# Mutations in an antibody Fv modelled against bacterial acylphosphatase

The target was a bacterial acylphosphatase.

Target sequence: MDSEKRYRAKIYGVVQGVGFRWFVQREARKKGIKGYVKNLGDGSVEVCAQGEPKNIQNFIDILKEGPPMSIVSKVEIEQIEPTDEFKDFEIRF

Starting Fv, numbered sequentially along each chain: VH: EVQLVESGGGLVQPGGSLRLSCAASGYTFTNHRMNWVRQAPGKGLEWVGWIIPKNGVTTYAADFKRRFTFSLDTSKSTAYLQMNSLRAEDTAVYYCAKGPDEKFRPLWYLEVWGQGTLVTVSS VL: DIQMTQSPSSLSASVGDRVTITCSASQDILEYLNWYQQKPGKAPKVLIYFADNLASGVPSRFSGSGSGTDFTLTISSLQPEDFATYYCQQDFSIPFTFGQGTKVEIK

Backbone model:
């Protein structure tokens, strides 16, 4: 059943050095979300997330809020086609 | 009572500049994002961007980032929109609008709007 | 950019009618959809946020529904003061974008 949804998000603001990637991985694993989170050279964080519709919806809400020490100033989120490439949620470097 | 009052609109020639002001009152200025939205005569609404008073960070919709600059004076609870290299298509009513308290993130709806100020760009 | 398409562009209705306005997004935006009312010569006013939450001071005859790509604003019993243009707007992804508006005229 190909009922999963996938998003790619780029998150800007005070989002590096505030535990963002570990927060994201923890929340993703709790919700059965597959994909990755990565710090980018411009100071933003990239997230690719795939999962069942209700879980991915809850996960996206958490991304837009960010952890307590973060300030999310700009969020670009694109829905993209699901794939079979992910088995877990990883932090990429 | 929450109030936003725009000012500084007027008639300007193409290529000119104009600075709009948005005086805010009745709420904690630094806890709410300040948005700018414009509406050309007889047309729909267009989001120009926002500024975060807490840290001064700005975000612009792509069409505006080269010519428009947001700024603040937090001591006066006032936001500014500096418009440069104005064109006829910039003719619009310009609104400022505040978002909800940051504690309600990630909700970013436009909670309270000013009355607007008209900018007319014509020869 | 996420395109927001409203339907209809305009409508005429009688006082007491049930009015429905729809808004479609060019991608799934979850529930990040807001509705505004703009009366002639006035600034917009928020009616509904996050798809179905009624803003403070807004009459209960207004309601919102939908998620994903398709959203609806309903006025259960149209009143004379509801003559206005209604806009949907997504706050899911920057840049925030509005529908083209729906003008509601009272017969």
């Amino acid at each position: 059943m190909d009922s999963e949804k996938r998003y790619r998000a780029k998150i800007y603001g005070v989002v590096q050095g505030v535990g963002f990637r570990w927060f994201v991985q923890r929340e993703a694993r709790k919700k059965g979300i597959k994909g990755y989170v990565k710090n980018l050279g411009d100071g933003s964080v990239e997230v690719c997330a795939q999962g069942e519709p209700k879980n991915i919806q809850n996960f996206i809400d958490i991304l837009k809020e960010g952890p307590p020490m973060s300030i999310v100033s700009k969020v670009e989120i694109e829905q993209i086609e699901p794939t079979d490439e992910f088995k877990d949620f990883e932090i990429r470097f | 009572e929450v109030q936003l009052v725009e000012s500084g609109g007027g008639l300007v020639q193409p290529g000119g500049s104009l600075r709009l002001s948005c005086a805010a009152s009745g709420y904690t200025f630094t806890n709410h994002r300040m948005n700018w939205v414009r509406q050309a005569p007889g047309k729909g609404l267009e989001w120009v961007g926002w500024i975060i008073p807490k840290n001064g960070v700005t975000t612009y919709a792509a069409d505006f980032k080269r010519r428009f600059t947001f700024s603040l004076d937090t001591s006066k609870s006032t936001a500014y929109l500096q418009m440069n290299s104005l064109r006829a298509e910039d003719t619009a009513v310009y609104y400022c609008a505040k978002g909800p308290d940051e504690k309600f993130r990630p909700l970013w709806y436009l909670e309270v709007w000013g009355q607007g100020t008209l900018v007319t760009v014509s020869s | 950019d996420i395109q927001m398409t409203q339907s209809p562009s305009s409508l005429s209705a009688s006082v007491g009618d049930r009015v429905t306005i729809t808004c479609s997004a060019s991608q799934d935006i979850l529930e990040y959809l807001n509705w505004y009312q703009q009366k002639p010569g006035k600034a917009p006013k928020v009616l509904i946020y996050f798809a179905d939450n009624l803003a403070s001071g807004v009459p209960s005859r207004f309601s919102g529904s939908g998620s994903g790509t398709d959203f609806t604003l309903t006025i259960s019993s149209l009143q004379p003061e509801d003559f206005a243009t209604y806009y949907c707007q997504q706050d899911f992804s920057i840049p925030f974008t509005f529908g083209q508006g729906t003008k509601v005229e009272i017969k």

Nothing was measured in a laboratory: all structures were computed, and each effect was judged from the predicted interface.

## Light-chain D28→N

The modelled interface deteriorated sharply with light-chain D28→N, relative to the starting design that served as the baseline. In CDR-L1, the aspartate had formed a salt bridge with target K5 and a hydrogen bond with target Y7, while its backbone bonded to target Q79. Asparagine has nearly the same shape but no charge, so loss of the salt bridge was a plausible cause. The variant could not be placed reliably on the target, leaving its contacts unknown, and the aspartate was retained.

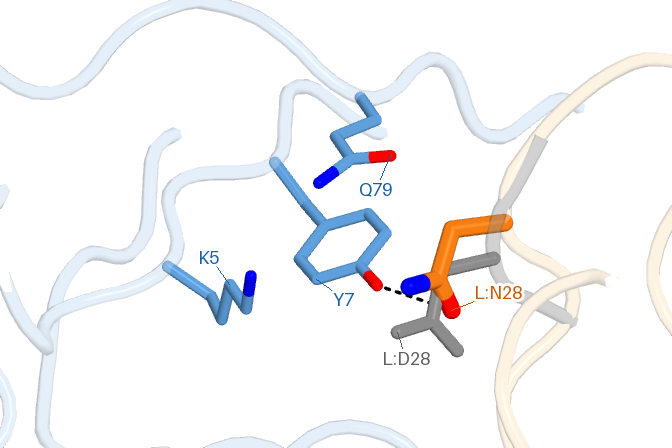
Light-chain D28→N beside target K5, Y7 and Q79, with the old side chain in gray, the new one in orange and target residues in blue. Throughout, dashed lines are the polar contacts of just the one model drawn; the description keeps to bonds found in a majority of the models.

## Light-chain S93→P

Light-chain S93→P, in CDR-L3, caused a large deterioration. The baseline serine had hydrogen-bonded to the backbone of I77, in a target strand, whereas the variant had no dependable binding geometry. Proline lacks both a hydroxyl and a backbone NH, and it restricts the shape of a loop. It may therefore have removed that bond and displaced neighbouring residues as well. The mutation was discarded.

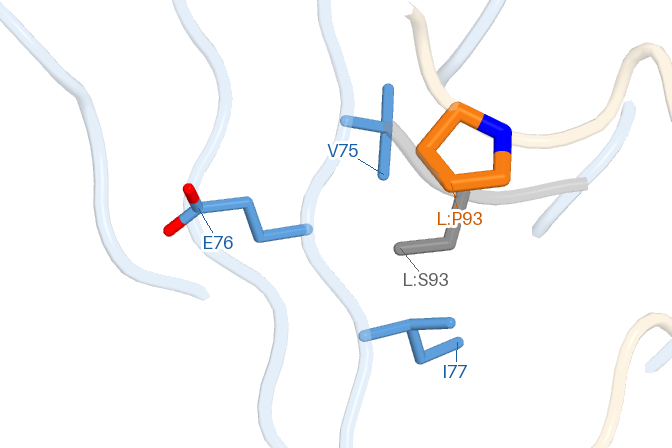
Light-chain S93→P with target V75, E76 and I77.

## Light-chain Q27→R

With light-chain Q27→R, the modelled interface deteriorated severely, and the baseline stood. This CDR-L1 glutamine had also made a hydrogen bond to the backbone of target I77. Arginine is longer and positively charged, and its side chain cannot accept a hydrogen bond as an amide can. It probably could not reproduce the contact, although the predicted complex was too uncertain to show this.

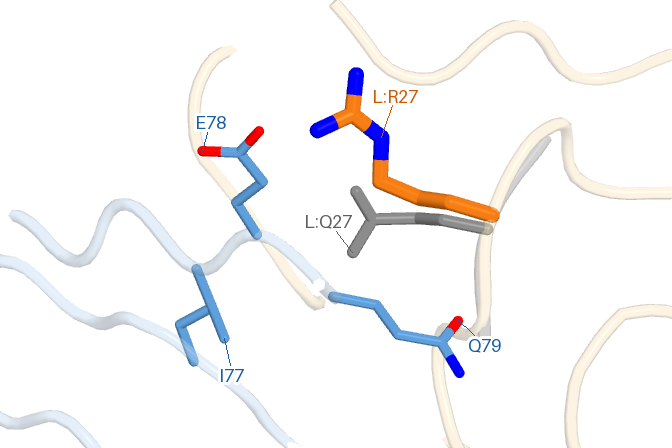
Light-chain Q27→R, overlaid on the baseline pose, near target I77, E78 and Q79.

## Heavy-chain I52→F

A clear deterioration followed heavy-chain I52→F in CDR-H2. Isoleucine had rested against target S73, and no reliable placement was obtained with phenylalanine. Both side chains are hydrophobic, which suggested a problem of size or shape: a rigid ring may not have fitted where the smaller, branched chain did. Isoleucine stayed.

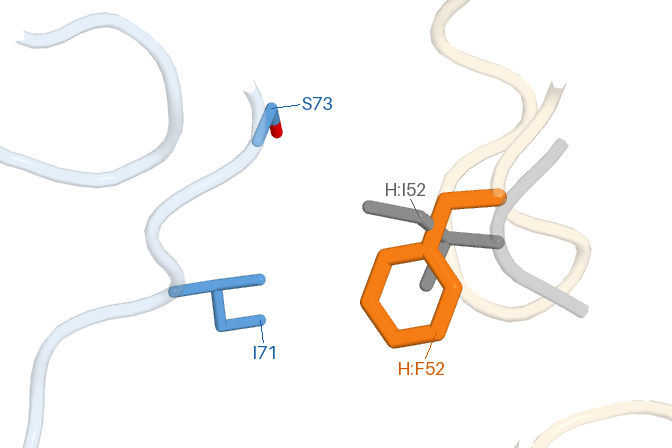
Heavy-chain I52→F next to target I71 and S73.

## Light-chain I94→N

The modelled interface improved greatly with light-chain I94→N, and this variant became the baseline. In CDR-L3, isoleucine had lain against target K74 and shared a backbone-to-backbone hydrogen bond with target V75. Asparagine preserved both contacts and added a hydrogen bond from its side chain to the backbone of target V75.

Exposed backbone groups on a strand offer polar partners that a hydrocarbon side chain cannot satisfy, so the added bond was a likely source of the gain. Elsewhere, heavy-chain N55 came into contact with target I71, and light-chain Y32 lost its packing against target D61.

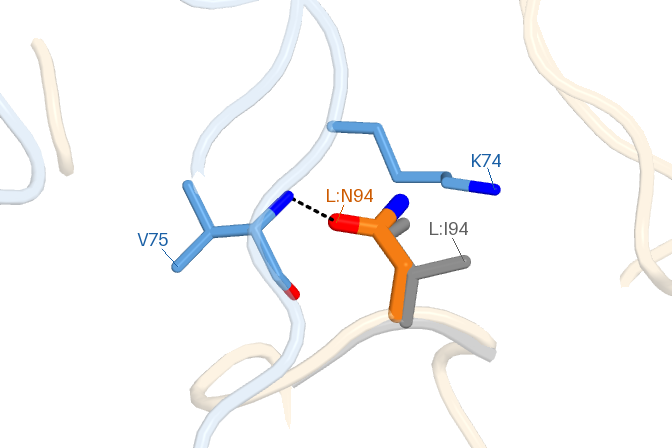
Light-chain I94→N alongside target K74 and V75.

## Heavy-chain R105→Y

Against the new baseline, heavy-chain R105→Y produced a large deterioration and was dropped. The CDR-H3 arginine had leaned on E65, in a target helix, and hydrogen-bonded to its backbone. The tyrosine variant gave no trustworthy pose. A flexible, positive side chain plausibly suited this helix, which carries the acidic D61 and E65, better than a neutral aromatic ring did.

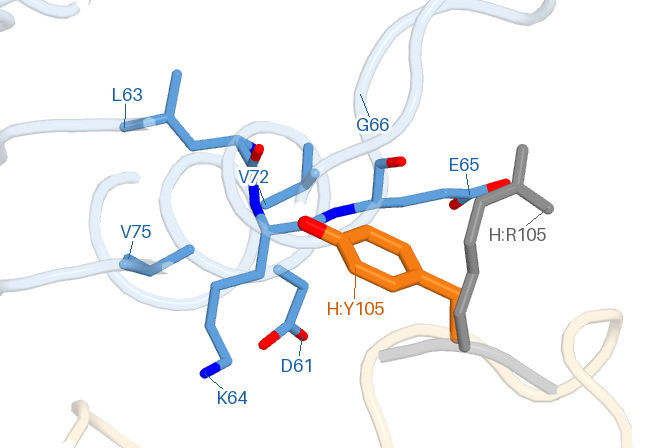
Heavy-chain R105→Y, overlaid on the baseline pose, with target residues including D61, K64 and E65.

## Heavy-chain L110→M

Heavy-chain L110→M left the modelled interface essentially unchanged. Although the position lies in CDR-H3, neither leucine nor methionine made a persistent contact with the target. A neutral result was consistent with exchanging similarly sized hydrophobic residues outside the contact surface, and the baseline kept leucine.

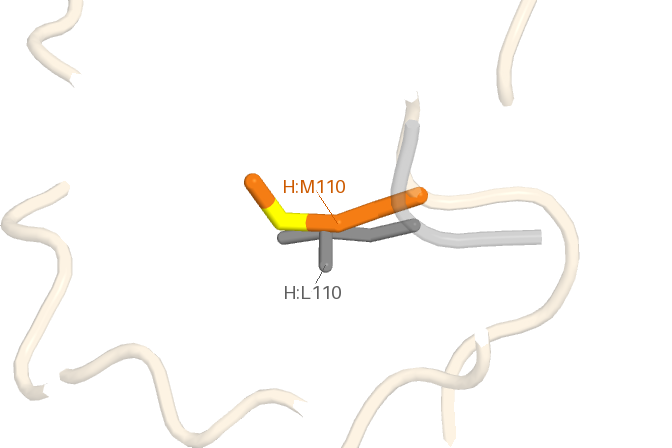
Heavy-chain L110→M, with no target residue near enough to be drawn.

## Heavy-chain T59→I

There was no appreciable change with heavy-chain T59→I in CDR-H2. Threonine had hydrogen-bonded to the backbone of target S73 and touched target K74. Isoleucine gave up the bond and packed against both residues, while heavy-chain W50 lost its packing against target S73. The new nonpolar contact may have offset these losses, or the bond may have contributed little. Threonine was carried forward.

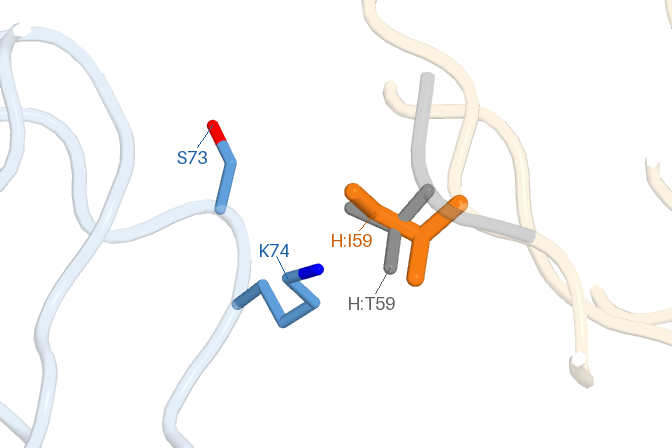
Heavy-chain T59→I beside target S73 and K74.

## Light-chain S93→D

Light-chain S93→D made the modelled interface deteriorate steeply and was not adopted. In the baseline, serine both packed against target I77 and hydrogen-bonded to its backbone. The variant's contacts could not be assigned with confidence. Aspartate is larger, normally cannot donate a side-chain hydrogen bond and carries a charge that is costly to bury, any of which could have mattered so close to the strand.

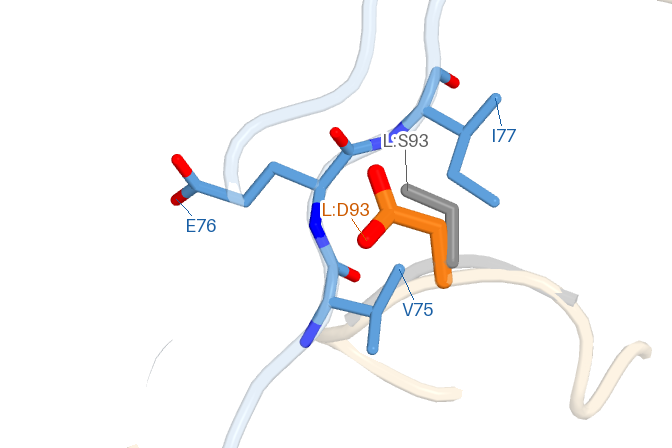
Light-chain S93→D, superimposed on the baseline pose, with target V75, E76 and I77.

## Light-chain S93→K

The deterioration was also large for light-chain S93→K. No well-defined arrangement replaced the serine's contacts with target I77. Lysine can donate hydrogen bonds, but only from the end of a long, charged chain. Since proline, aspartate and lysine all fared badly, the position appeared to depend on serine's small size and short-range hydrogen bond, with neither charge offering a substitute. Serine remained.

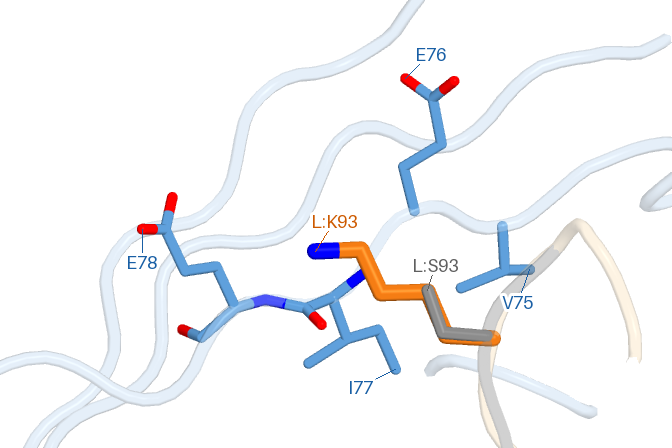
Light-chain S93→K, superimposed on the baseline pose, with target V75, E76, I77 and E78.

## Heavy-chain N31→D

With heavy-chain N31→D, the modelled interface stayed about the same. Neither residue at this CDR-H1 position touched the target consistently, so the added negative charge had no evident partner there. The baseline was left as it was.

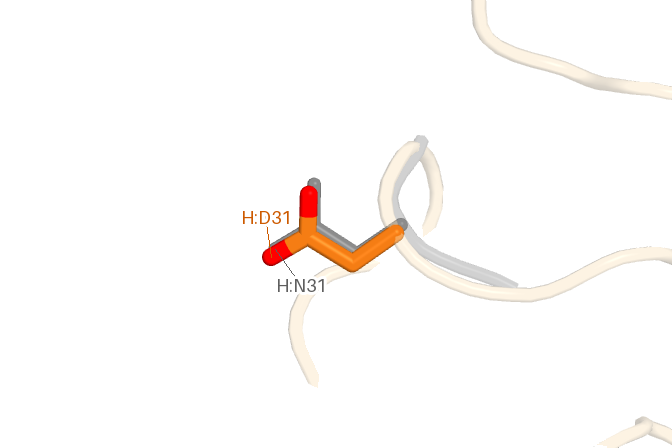
Heavy-chain N31→D, with no target residue within drawing range.

## Heavy-chain N31→G

Heavy-chain N31→G clearly improved the modelled interface and entered the baseline. Like asparagine, glycine made no lasting contact with the target, and the differences appeared elsewhere. Heavy-chain R105 gained a salt bridge with target D61 and ceased packing against target E65, which heavy-chain P106 now touched. Light-chain L30 also gained a contact with target K5.

Glycine permits backbone conformations that are difficult for other residues, and it may have let the neighbouring loops settle differently. Contacts at the mutated position did not explain the gain, so this reading remained tentative.

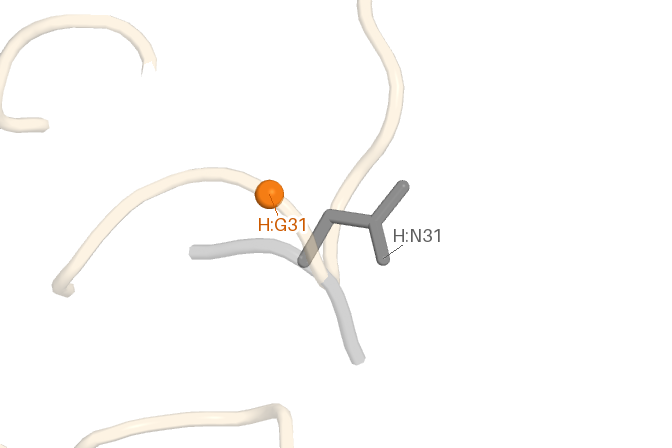
Heavy-chain N31→G, with no target residue close enough to appear.

## Light-chain L30→I

The modelled interface deteriorated when light-chain L30→I was made in the updated baseline. This CDR-L1 leucine had touched target K5 and Y7 on a strand and target I56 and Q57 on a helix. Isoleucine kept only the contacts with Y7 and Q57. It has the same volume but branches closer to the backbone, which probably made it less able to span the patch. Leucine was retained.

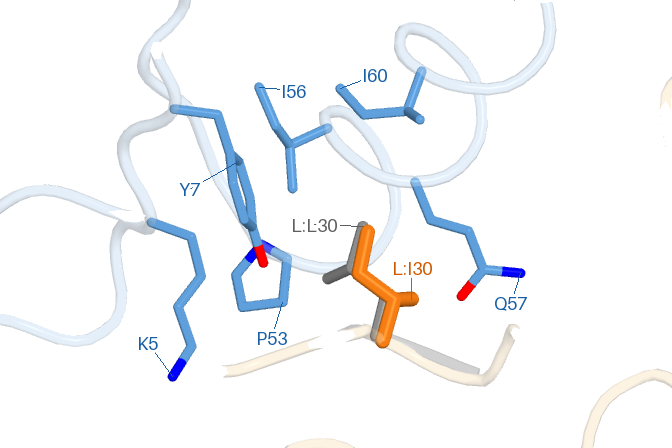
Light-chain L30→I among target residues including K5, Y7, I56 and Q57.

## Light-chain L30→V

Light-chain L30→V likewise brought a deterioration and was set aside. Of the leucine's target partners, valine reached only Q57, apparently being too short for the rest. Light-chain F50 also lost its contact with target Q57. New packing of light-chain D28 against target Y7, and of light-chain F92 against target I60, evidently did not compensate.

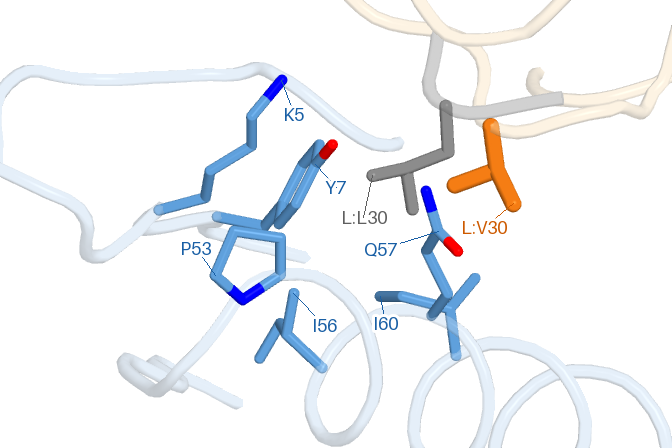
Light-chain L30→V with nearby target residues including Y7, Q57 and I60.

## Light-chain D28→E

After light-chain D28→E, the modelled interface deteriorated, so aspartate stayed. Glutamate preserved the salt bridge with target K5 and both the packing and the backbone hydrogen bond with target Q79. It lost the hydrogen bond to target Y7 and the packing against K5.

Farther away, heavy-chain R105 exchanged its salt bridge with target D61 for its earlier contacts with target E65. Heavy-chain P106 lost its packing against E65, as did light-chain Q27 against Q79, while light-chain F92 gained contact with target I60. Together with the asparagine variant, this suggested that the position needed both a negative charge and the shorter reach of aspartate.

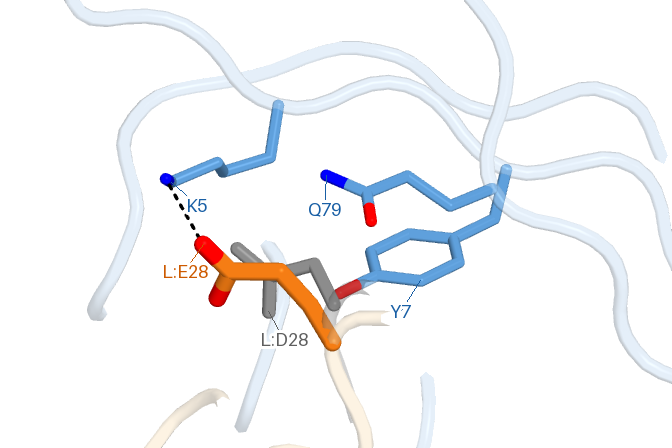
Light-chain D28→E beside target K5, Y7 and Q79.

## Light-chain L30→F

Light-chain L30→F led to a clear deterioration and was not kept. Phenylalanine maintained contact with target Y7, I56 and Q57 and reached target I60, but no longer touched target K5. Nearby, light-chain D28 lost its packing against K5 and its hydrogen bond to Y7. Heavy-chain P106 also lost contact with target E65, while light-chain F92 gained one with I60. The ring may have disturbed the adjacent polar contacts, and the substitutions here collectively pointed to shape mattering beyond hydrophobicity alone.

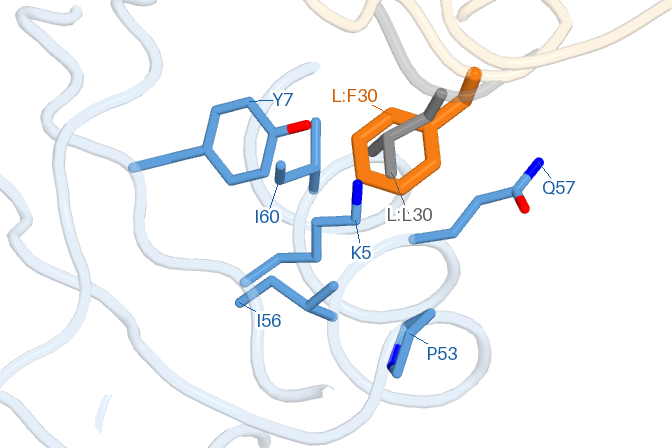
Light-chain L30→F among target residues including K5, Y7, I56, Q57 and I60.

## The design with light-chain I94→N and heavy-chain N31→G

The best design overall carried light-chain I94→N and heavy-chain N31→G. Its interface was predicted with confidence and was greatly improved over that of the starting Fv.

Final sequence: VH: EVQLVESGGGLVQPGGSLRLSCAASGYTFTGHRMNWVRQAPGKGLEWVGWIIPKNGVTTYAADFKRRFTFSLDTSKSTAYLQMNSLRAEDTAVYYCAKGPDEKFRPLWYLEVWGQGTLVTVSS VL: DIQMTQSPSSLSASVGDRVTITCSASQDILEYLNWYQQKPGKAPKVLIYFADNLASGVPSRFSGSGSGTDFTLTISSLQPEDFATYYCQQDFSNPFTFGQGTKVEIK

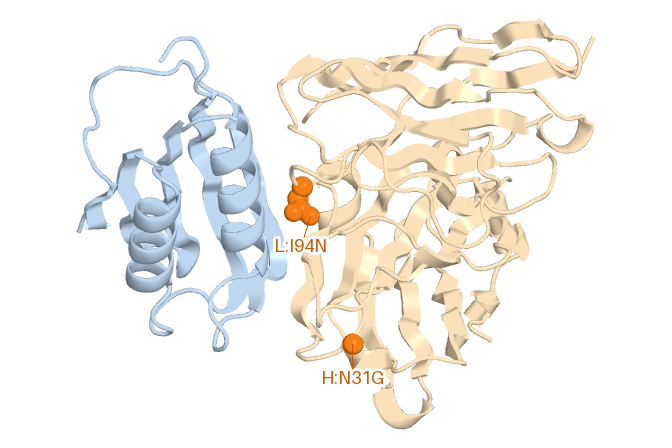
The whole final complex, with the target in pale blue, the binder in pale orange and light-chain I94→N and heavy-chain N31→G marked by orange spheres.

## What the predictions favored

Along the target strand from I71 to Q79, the predictions favored neutral polar side chains able to bond to the backbone: light-chain N94 at target V75, and light-chain S93 and Q27 at target I77. Heavy-chain R33, W50 and T59 extended this bonding to target V72 and S73, although isoleucine was tolerated in place of the threonine. Heavy-chain I52 supplied compact aliphatic packing beside them.

Around target K5 and Y7, the preferred combination was a short acidic side chain at light-chain position 28 and a leucine at light-chain position 30 that reached across to target I56 and Q57. At the target helix bearing D61, K64 and E65, a flexible positive residue, heavy-chain R105, was favored over tyrosine. Heavy-chain P106 and W108 and light-chain Y32, D91 and F92 also contacted that helix but were never varied. Outside the contact surface, glycine was preferred at heavy-chain position 31, possibly through an indirect effect on the loops.

The predictions argued against proline or a charged residue at light-chain position 93, arginine at light-chain position 27, and the aromatic replacements tried at heavy-chain positions 52 and 105. They also disfavored neutralizing or lengthening light-chain D28, and replacing light-chain L30 with a shorter, bulkier or differently branched side chain.